Antibody Fv design against a YabP/YqfC family sporulation protein

The binder covered a patch of strands and adjoining loops on a YabP/YqfC family sporulation protein from unclassified Oscillospiraceae. Tyrosines and aliphatic side chains made up much of this surface, with acidic residues around it.

Target sequence, possibly one domain of the protein: MKHKISDSLRLPSDLTRGDMLVSVTGRHEIFVENYKGIIEYTDCRIMLSGKSGSVLLLGKGLSVVYYTGDEMKVEGTLDNICFLE

Starting Fv: VH: EVQLVQSGAEVKKPGESLNISCKASGYSFTKYLIAWVRQLPGKGLEWMGIISPRRSRTRYSPSFQGQVTISADKSISTAYLQWRSLKASDSAVYYCARIEIVDKSLDLWGRGTLVTVSS VL: QSVLTQPPSVSGAPGQRVTISCAGSSSNDFESNDVYWYQQLPGTAPKLLIYGNDKRPSGVPDRFSGSKSGTSASLAITGLQAEDEADYYCQSLYSKGGITDVFGTGTKVTVL

Structure prediction before any mutation:
Amino acid sequence: MKHKISDSLRLPSDLTRGDMLVSVTGRHEIFVENYKGIIEYTDCRIMLSGKSGSVLLLGKGLSVVYYTGDEMKVEGTLDNICFLE
Amino acid sequence: EVQLVQSGAEVKKPGESLNISCKASGYSFTKYLIAWVRQLPGKGLEWMGIISPRRSRTRYSPSFQGQVTISADKSISTAYLQWRSLKASDSAVYYCARIEIVDKSLDLWGRGTLVTVSS
Amino acid sequence: QSVLTQPPSVSGAPGQRVTISCAGSSSNDFESNDVYWYQQLPGTAPKLLIYGNDKRPSGVPDRFSGSKSGTSASLAITGLQAEDEADYYCQSLYSKGGITDVFGTGTKVTVL
Repeated sequence: MKHKISDSLRLPSDLTRGDMLVSVTGRHEIFVENYKGIIEYTDCRIMLSGKSGSVLLLGKGLSVVYYTGDEMKVEGTLDNICFLE
Repeated sequence: EVQLVQSGAEVKKPGESLNISCKASGYSFTKYLIAWVRQLPGKGLEWMGIISPRRSRTRYSPSFQGQVTISADKSISTAYLQWRSLKASDSAVYYCARIEIVDKSLDLWGRGTLVTVSS
Repeated sequence: QSVLTQPPSVSGAPGQRVTISCAGSSSNDFESNDVYWYQQLPGTAPKLLIYGNDKRPSGVPDRFSGSKSGTSASLAITGLQAEDEADYYCQSLYSKGGITDVFGTGTKVTVL
């Protein structure tokens, strides 16, 4: 499920630095890895904290469909991804 | 008045189908997820799966994948746990619980539905 | 499969302090995840007692406290009362591979 990082032969930076990874399929499926916490959760805004910054998902009908402690899948219509300090 | 109201106790025979319900009131049903938790007689709590009522998307524990069906009807704020064919080993209390997403806590629980399956 | 191990039982006299341990695996998943505690009084549904390792929901007395260090978490009950006699479950999320939430094995608290 981590197409952006599967190109690395040595396992990529998310395993060594813990960077938050956001994978988007179309504009309707969002898979997030290495998040640390959920700061905000509404149907139009989901804000996640990571090791060194935050990610804000903006859209319509956003809903977490499952999660673990550091991975989640979000469905809905994604309008913007904002990377924040 | 914020509550989850579960359907009443069931006495069934092996092979019968069953649909038990969990109706939410007093809060915005689609803002939260619903978990189902099994408690076998004299045993601990077992997570079965979750549903996002807004999108009717489910995630099952591997132990329960294919064993039950979790669904929801957001027009009546109700989640369901369904068996196509009950087994005696399904005798248990089944809880629904609300997941508060930010804290990831099961912050509101139904009273449980006792299911007894015997020949 | 990830397992959260709790002692099967603990006991104390009224007024005493008891602690309940919750041991995760040595994987990094337990260390990175919050621990939750639920109280189940006899014949009733579980109730959230502690979330986020050490936070109490409104209505939970401050004699209940949680902590987490490394691969272990602990629930402490001070000033033990007869009404505290119940089963207690820890819970955490297993992070990698989309693995399910895991409840601890449960601890029966007996008030002597």

The prefixes H: and L: mark the binder's heavy and light chains, and residues without a prefix belong to the target. Numbering is sequential along each chain and follows no antibody scheme. Every structure and outcome here was computed by structure prediction, and binding was never measured.

In the starting model, CDR-H2 lay along S63, V65 and Y66, with salt bridges from H:R54 to D43 and from H:R57 to E75. CDR-H3 covered Y35, I38 and Y41, while H:L33, H:I99, H:K104 and L:L93 gathered around Y67. This design was the first running best.

1. L:S32->K outperformed the starting design in silico. The serine in CDR-L1 had made no lasting contact, whereas the lysine formed a salt bridge with D70 in a target loop. A longer, positive side chain could reach this acid, which probably outweighed a new like-charge approach between H:R57 and K73. The variant became the running best.

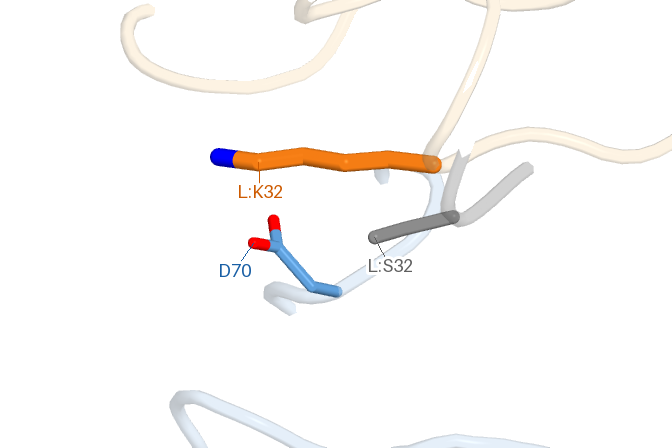
L:S32->K is shown with target D70; in the close-ups, old side chains are gray, new ones orange and target residues blue. The close-ups each come from a single predicted structure, whose polar contacts are dashed; the text goes by what most predictions agree on, which may be fewer bonds.

2. H:I50->S with H:I101->E made predicted binding much weaker, and the complex could not be modelled reliably. In the running best, H:I50 of CDR-H2 had no persistent contact, while H:I101 of CDR-H3 rested on Y41. Placing a carboxylate against that ring may have been costly, but the serine's share could not be separated. Neither change was kept.

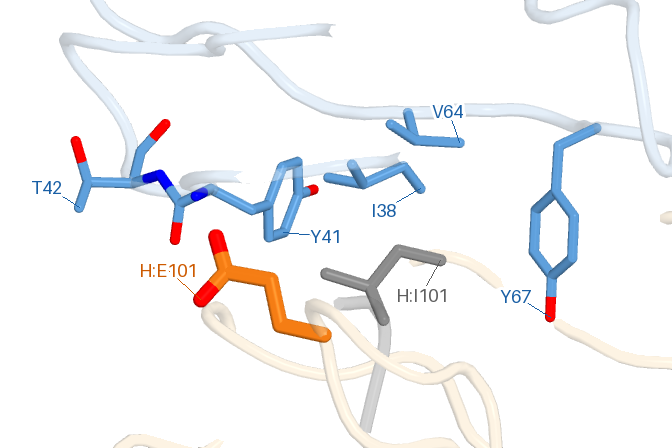
H:I101->E is overlaid on the earlier design's pose, with target I38, Y41, T42, V64 and Y67.

3. The combination of H:L33->A, H:R54->I and H:I99->R underperformed by a wide margin in silico, leaving the binder's placement uncertain. H:L33 in CDR-H1 and H:I99 in CDR-H3 had both pressed against Y67. H:R54 had touched D43 and S63 and hydrogen-bonded to the L62 backbone. Shrinking one nonpolar neighbour of Y67 and charging another plausibly spoiled its surroundings, though no change was isolated. All were discarded.

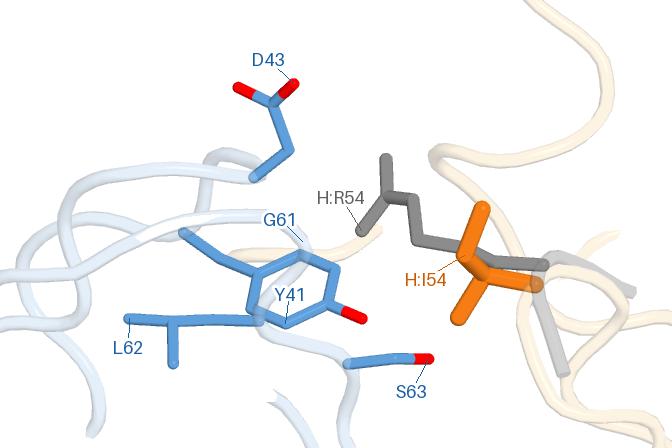
H:R54->I is overlaid on the earlier design's pose, with target Y41, D43, G61, L62 and S63.

4. With L:G97->P, predicted binding was essentially unchanged. The glycine in CDR-L3 had made no regular contact, and the proline met histidine 3 near the target's N terminus. The loop seemed to tolerate a more rigid residue, but the added contact brought no evident benefit, so glycine stayed.

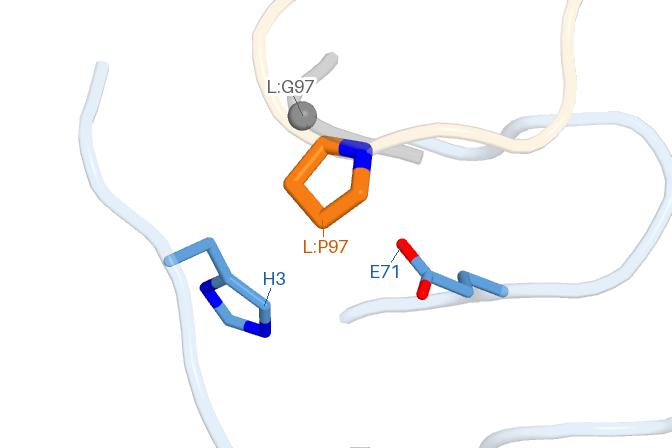
L:G97->P is shown with target histidine 3 and E71.

5. H:R54->A gave stronger predicted binding. This CDR-H2 position gave up its contact with D43 and its hydrogen bond to the L62 backbone, and the alanine only grazed S63. Meanwhile H:S52 and H:R55 came to rest against V65. The arginine's starting salt bridge had already been absent from the running best, and removing its bulk may have let the loop sit more snugly on the strand. The alanine was carried forward.

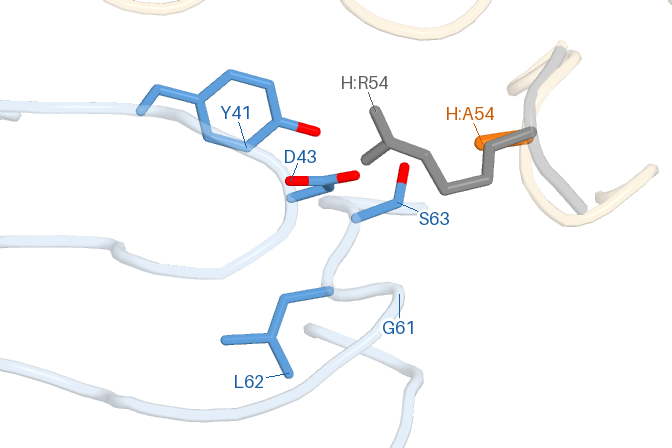
H:R54->A is shown with target Y41, D43, G61, L62 and S63.

6. After H:K104->N, predicted binding was far weaker, and no dependable pose emerged. The CDR-H3 lysine had hydrogen-bonded to Y35 and lain against both Y35 and Y67. Asparagine can also donate hydrogen bonds, but it lacks lysine's reach, charge and long nonpolar stem, any of which might have mattered between these rings. The lysine was retained.

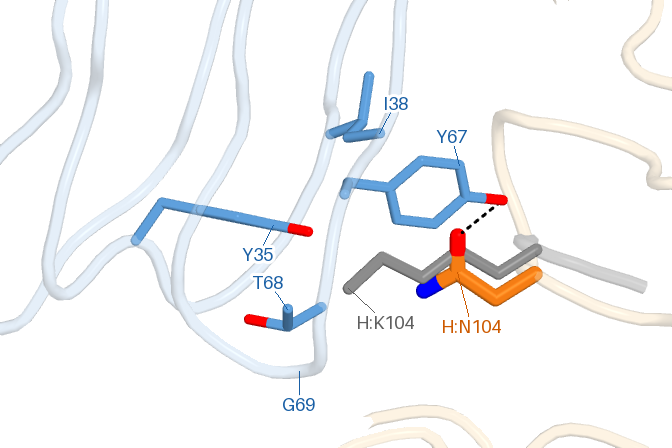
H:K104->N is shown with target Y35, I38, Y67, T68 and G69.

7. H:K31->G together with H:R57->H outperformed the running best in silico. Position H:31 in CDR-H1 only brushed Y41 before and after. In CDR-H2, the histidine preserved the arginine's packing on V65 and E75 and replaced the salt bridge to E75 with a hydrogen bond. H:L33 gained contact with V64, and H:S52 bonded to the V64 backbone, while H:S52 and H:R55 eased off V65 and H:I99 off Y67. A closer fit around V64 may explain the gain, which could not be assigned to either change alone. Both entered the running best.

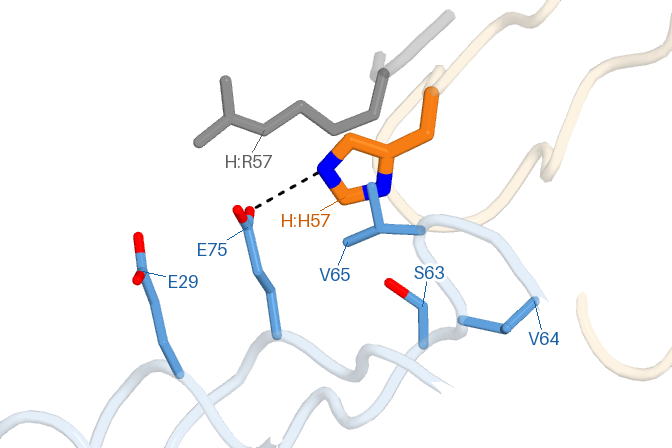
H:R57->H is shown with target E29, S63, V64, V65 and E75.

8. Pairing H:K104->L with L:Y94->S weakened predicted binding greatly and left the pose unresolved. The lysine had been packing against Y35, I38 and Y67, with hydrogen bonds to Y35 and the T68 backbone that a leucine side chain cannot make. L:Y94 in CDR-L3 had no stable target contact. That made the lysine the likelier source of the loss, although this variant could not establish it. The pair was dropped.

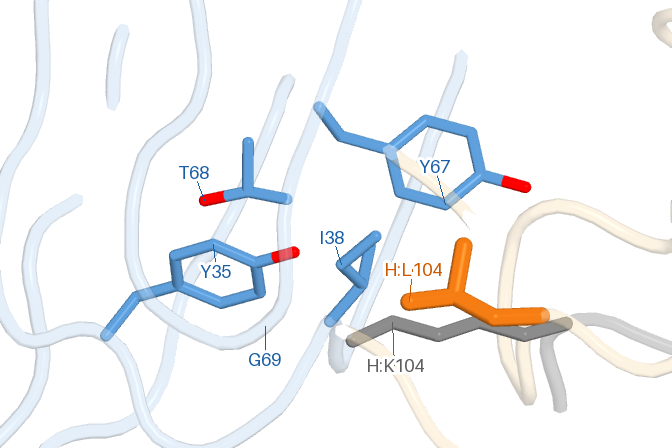
H:K104->L is shown with target Y35, I38, Y67, T68 and G69.

9. For H:I101->V, L:Y94->S and L:S95->D together, predicted binding was stronger. The smaller valine still covered I38 and Y41 but no longer reached Y67, and position L:94 remained out of contact. In CDR-L3, L:S95 had only skimmed T68, whereas the aspartate packed against it and hydrogen-bonded to the G69 backbone. A carboxylate is a good partner for a backbone amide and may have helped despite the nearby negative charge of D70, but the individual contributions were unknown. The whole set was carried forward.

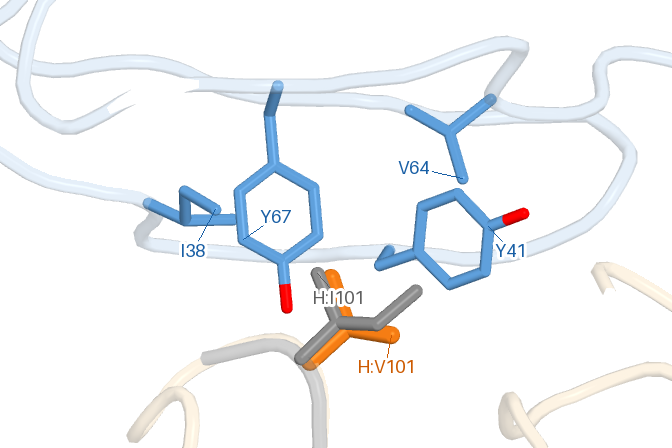
H:I101->V is shown with target I38, Y41, V64 and Y67.

10. H:I99->F, H:V102->I and L:L93->F jointly underperformed in silico. Phenylalanine at H:99 was as marginal against Y67 as isoleucine had been. H:I102 in CDR-H3 held I38 and E40 but lost I39, and L:F93 in CDR-L3 lost the leucine's hold on Y67 and T68. New contacts from H:T30 to D43 and H:A54 to S63 came with the loss of the H:S52 bond to V64, the H:K104 bond to Y35 and the H:R59 contact with Y66. The added bulk seemed to shift the binder across the surface, and none of the changes was adopted.

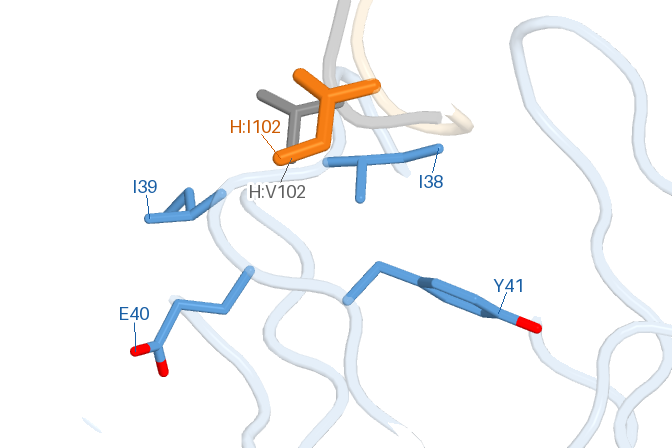
H:V102->I is shown with target I38, I39, E40 and Y41.

11. H:K104->L on its own made predicted binding far weaker, with no trustworthy placement of the binder. Leucine was therefore enough to cause a loss like that in variant 8. It offered a nonpolar surface for I38 and the tyrosines, but no amine for Y35 or the T68 backbone. Taken with the asparagine result, this suggested that the site needed length and a charged, hydrogen-bonding tip together. The lysine stayed.

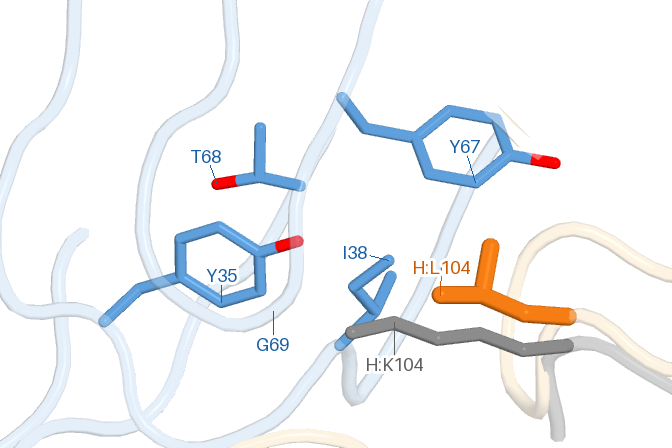
H:K104->L is shown alone among target Y35, I38, Y67, T68 and G69.

12. Combining L:N33->G and L:D95->F led to weaker predicted binding. The glycine in CDR-L1 lost the asparagine's faint contact with G69. The phenylalanine lay against G69 and D70, in place of the aspartate's T68 packing and backbone hydrogen bond, and the salt bridge from L:K32 to D70 disappeared. Removing the like-charge pairing apparently did not make up for these losses, though either change could have been responsible. Both were set aside.

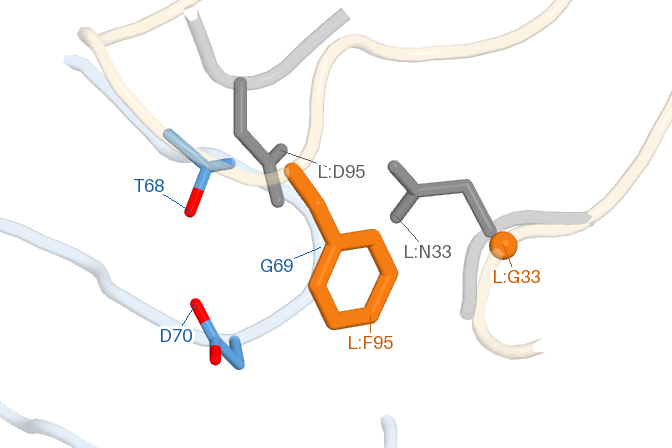
L:D95->F and L:N33->G are shown with target T68, G69 and D70.

13. H:R59->L underperformed heavily in silico. Like the arginine, the leucine at this CDR-H2 position lay against Y66, which also gained a contact from L:I99, while L:D95 lost its bond to G69. These contacts did not explain so large a loss. One possibility is that the flat, charged guanidinium group suited the tyrosine ring in a way that simple nonpolar packing could not. Arginine was kept.

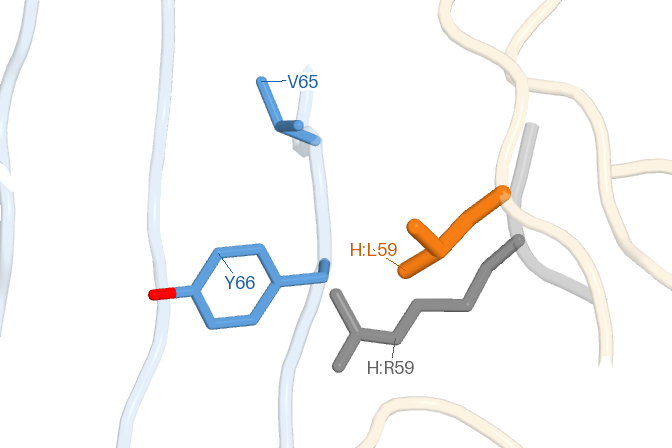
H:R59->L is shown with target V65 and Y66.

14. L:N28->Y left predicted binding about level with the running best. Neither side chain at this CDR-L1 position engaged the target consistently. The bond from L:D95 to the G69 backbone vanished here as well, without an evident penalty, which argued against blaming other losses on that bond alone. The change was not taken up.

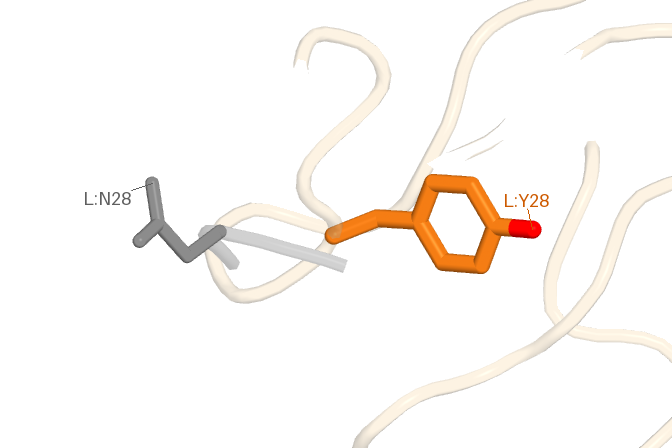
L:N28->Y is shown with the old binder overlaid on the new pose and no target residue near enough to draw.

15. With H:R59->K and L:K96->E, predicted binding was weaker. The lysine at H:59 kept the positive charge but not the contact with Y66, and position L:96 in CDR-L3 stayed out of contact with either residue. This fitted a preference for arginine's shape as well as its charge, although adding an acid near an acidic target loop could also have contributed. The running best stood.

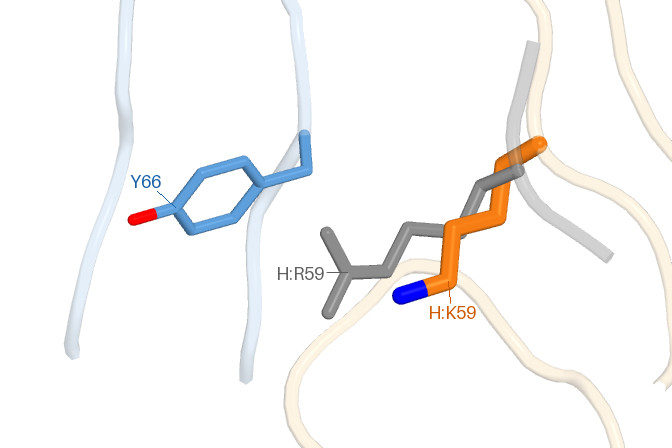
H:R59->K is shown with target Y66.

16. H:R55->W plus H:R59->K fell far behind the running best in silico. The tryptophan in CDR-H2 maintained a hydrogen bond to the G61 backbone and contact with E75, but traded S63 for G76. H:K59 hardly reached Y66, H:V102 lost I39, and L:D95 drew away from G69 and D70. The larger loss than in variant 15 hinted at a cost for a bulky, neutral ring beside E75, but the tryptophan was never tested alone. Neither change was kept.

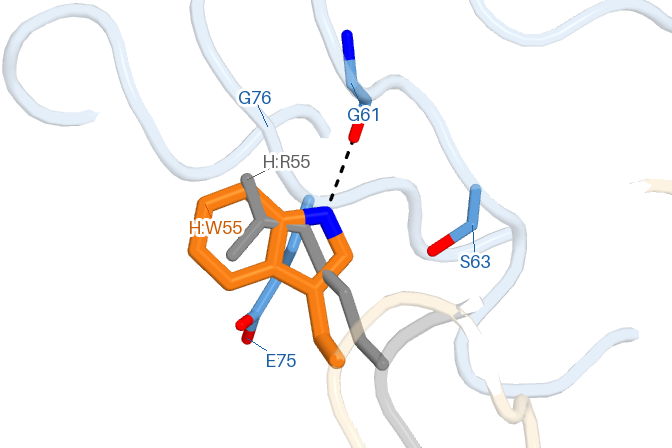
H:R55->W is shown with target G61, S63, E75 and G76.

17. H:S52->H produced much weaker predicted binding. The CDR-H2 serine had hydrogen-bonded to S63 and the V64 backbone. Histidine lost both bonds, instead bonding to Y41 and packing against Y41 and S63, while L:D95 again moved off G69 and D70. The ring was probably too large for a spot where a small hydroxyl fitted close to the strand. Serine remained.

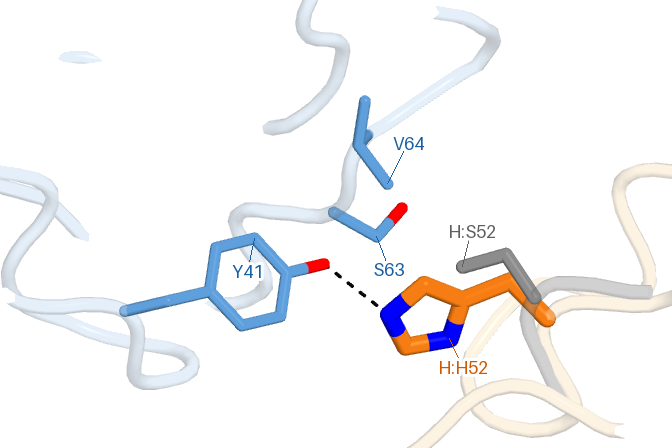
H:S52->H is shown with target Y41, S63 and V64.

The best design overall was variant 9, which carried H:K31->G, H:R54->A, H:R57->H, H:I101->V, L:S32->K, L:Y94->S and L:S95->D. It far outperformed the starting design in silico, and its interface was predicted with confidence.

Final Fv: VH: EVQLVQSGAEVKKPGESLNISCKASGYSFTGYLIAWVRQLPGKGLEWMGIISPARSHTRYSPSFQGQVTISADKSISTAYLQWRSLKASDSAVYYCARIEVVDKSLDLWGRGTLVTVSS VL: QSVLTQPPSVSGAPGQRVTISCAGSSSNDFEKNDVYWYQQLPGTAPKLLIYGNDKRPSGVPDRFSGSKSGTSASLAITGLQAEDEADYYCQSLSDKGGITDVFGTGTKVTVL

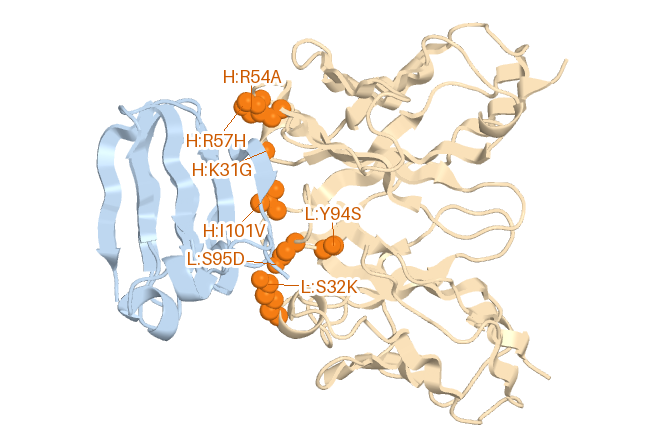
The whole final complex is shown with the target pale blue, the binder pale orange and side chains that differ from the start as orange spheres.

The predictions favored a binder that spanned the S63 to Y67 strand and the neighbouring Y35 to Y41 stretch. The clearest preferences, each supported by single changes, were lysine at H:104 for Y35, I38, Y67 and the T68 backbone, arginine at H:59 against Y66, and a small serine at H:52 for S63 and the V64 backbone. Single changes also favored lysine at L:32 to reach D70, and alanine over arginine at H:54.

The remaining preferences were less certain because they came from combined changes. Moderately sized aliphatic residues suited the nonpolar surface: leucines at H:33 and L:93 around Y67, and valines at H:101 and H:102 over I38 to Y41. The polar margins accepted arginine at H:55 by G61, histidine at H:57 by E75, and aspartate at L:95 by T68 and G69.

The predictions argued against shortening or neutralizing H:104, replacing the arginine at H:59, or enlarging H:52, and more tentatively against adding charge or aromatic bulk at the aliphatic positions. Changes at the peripheral positions L:28 and L:97 offered no predicted gain.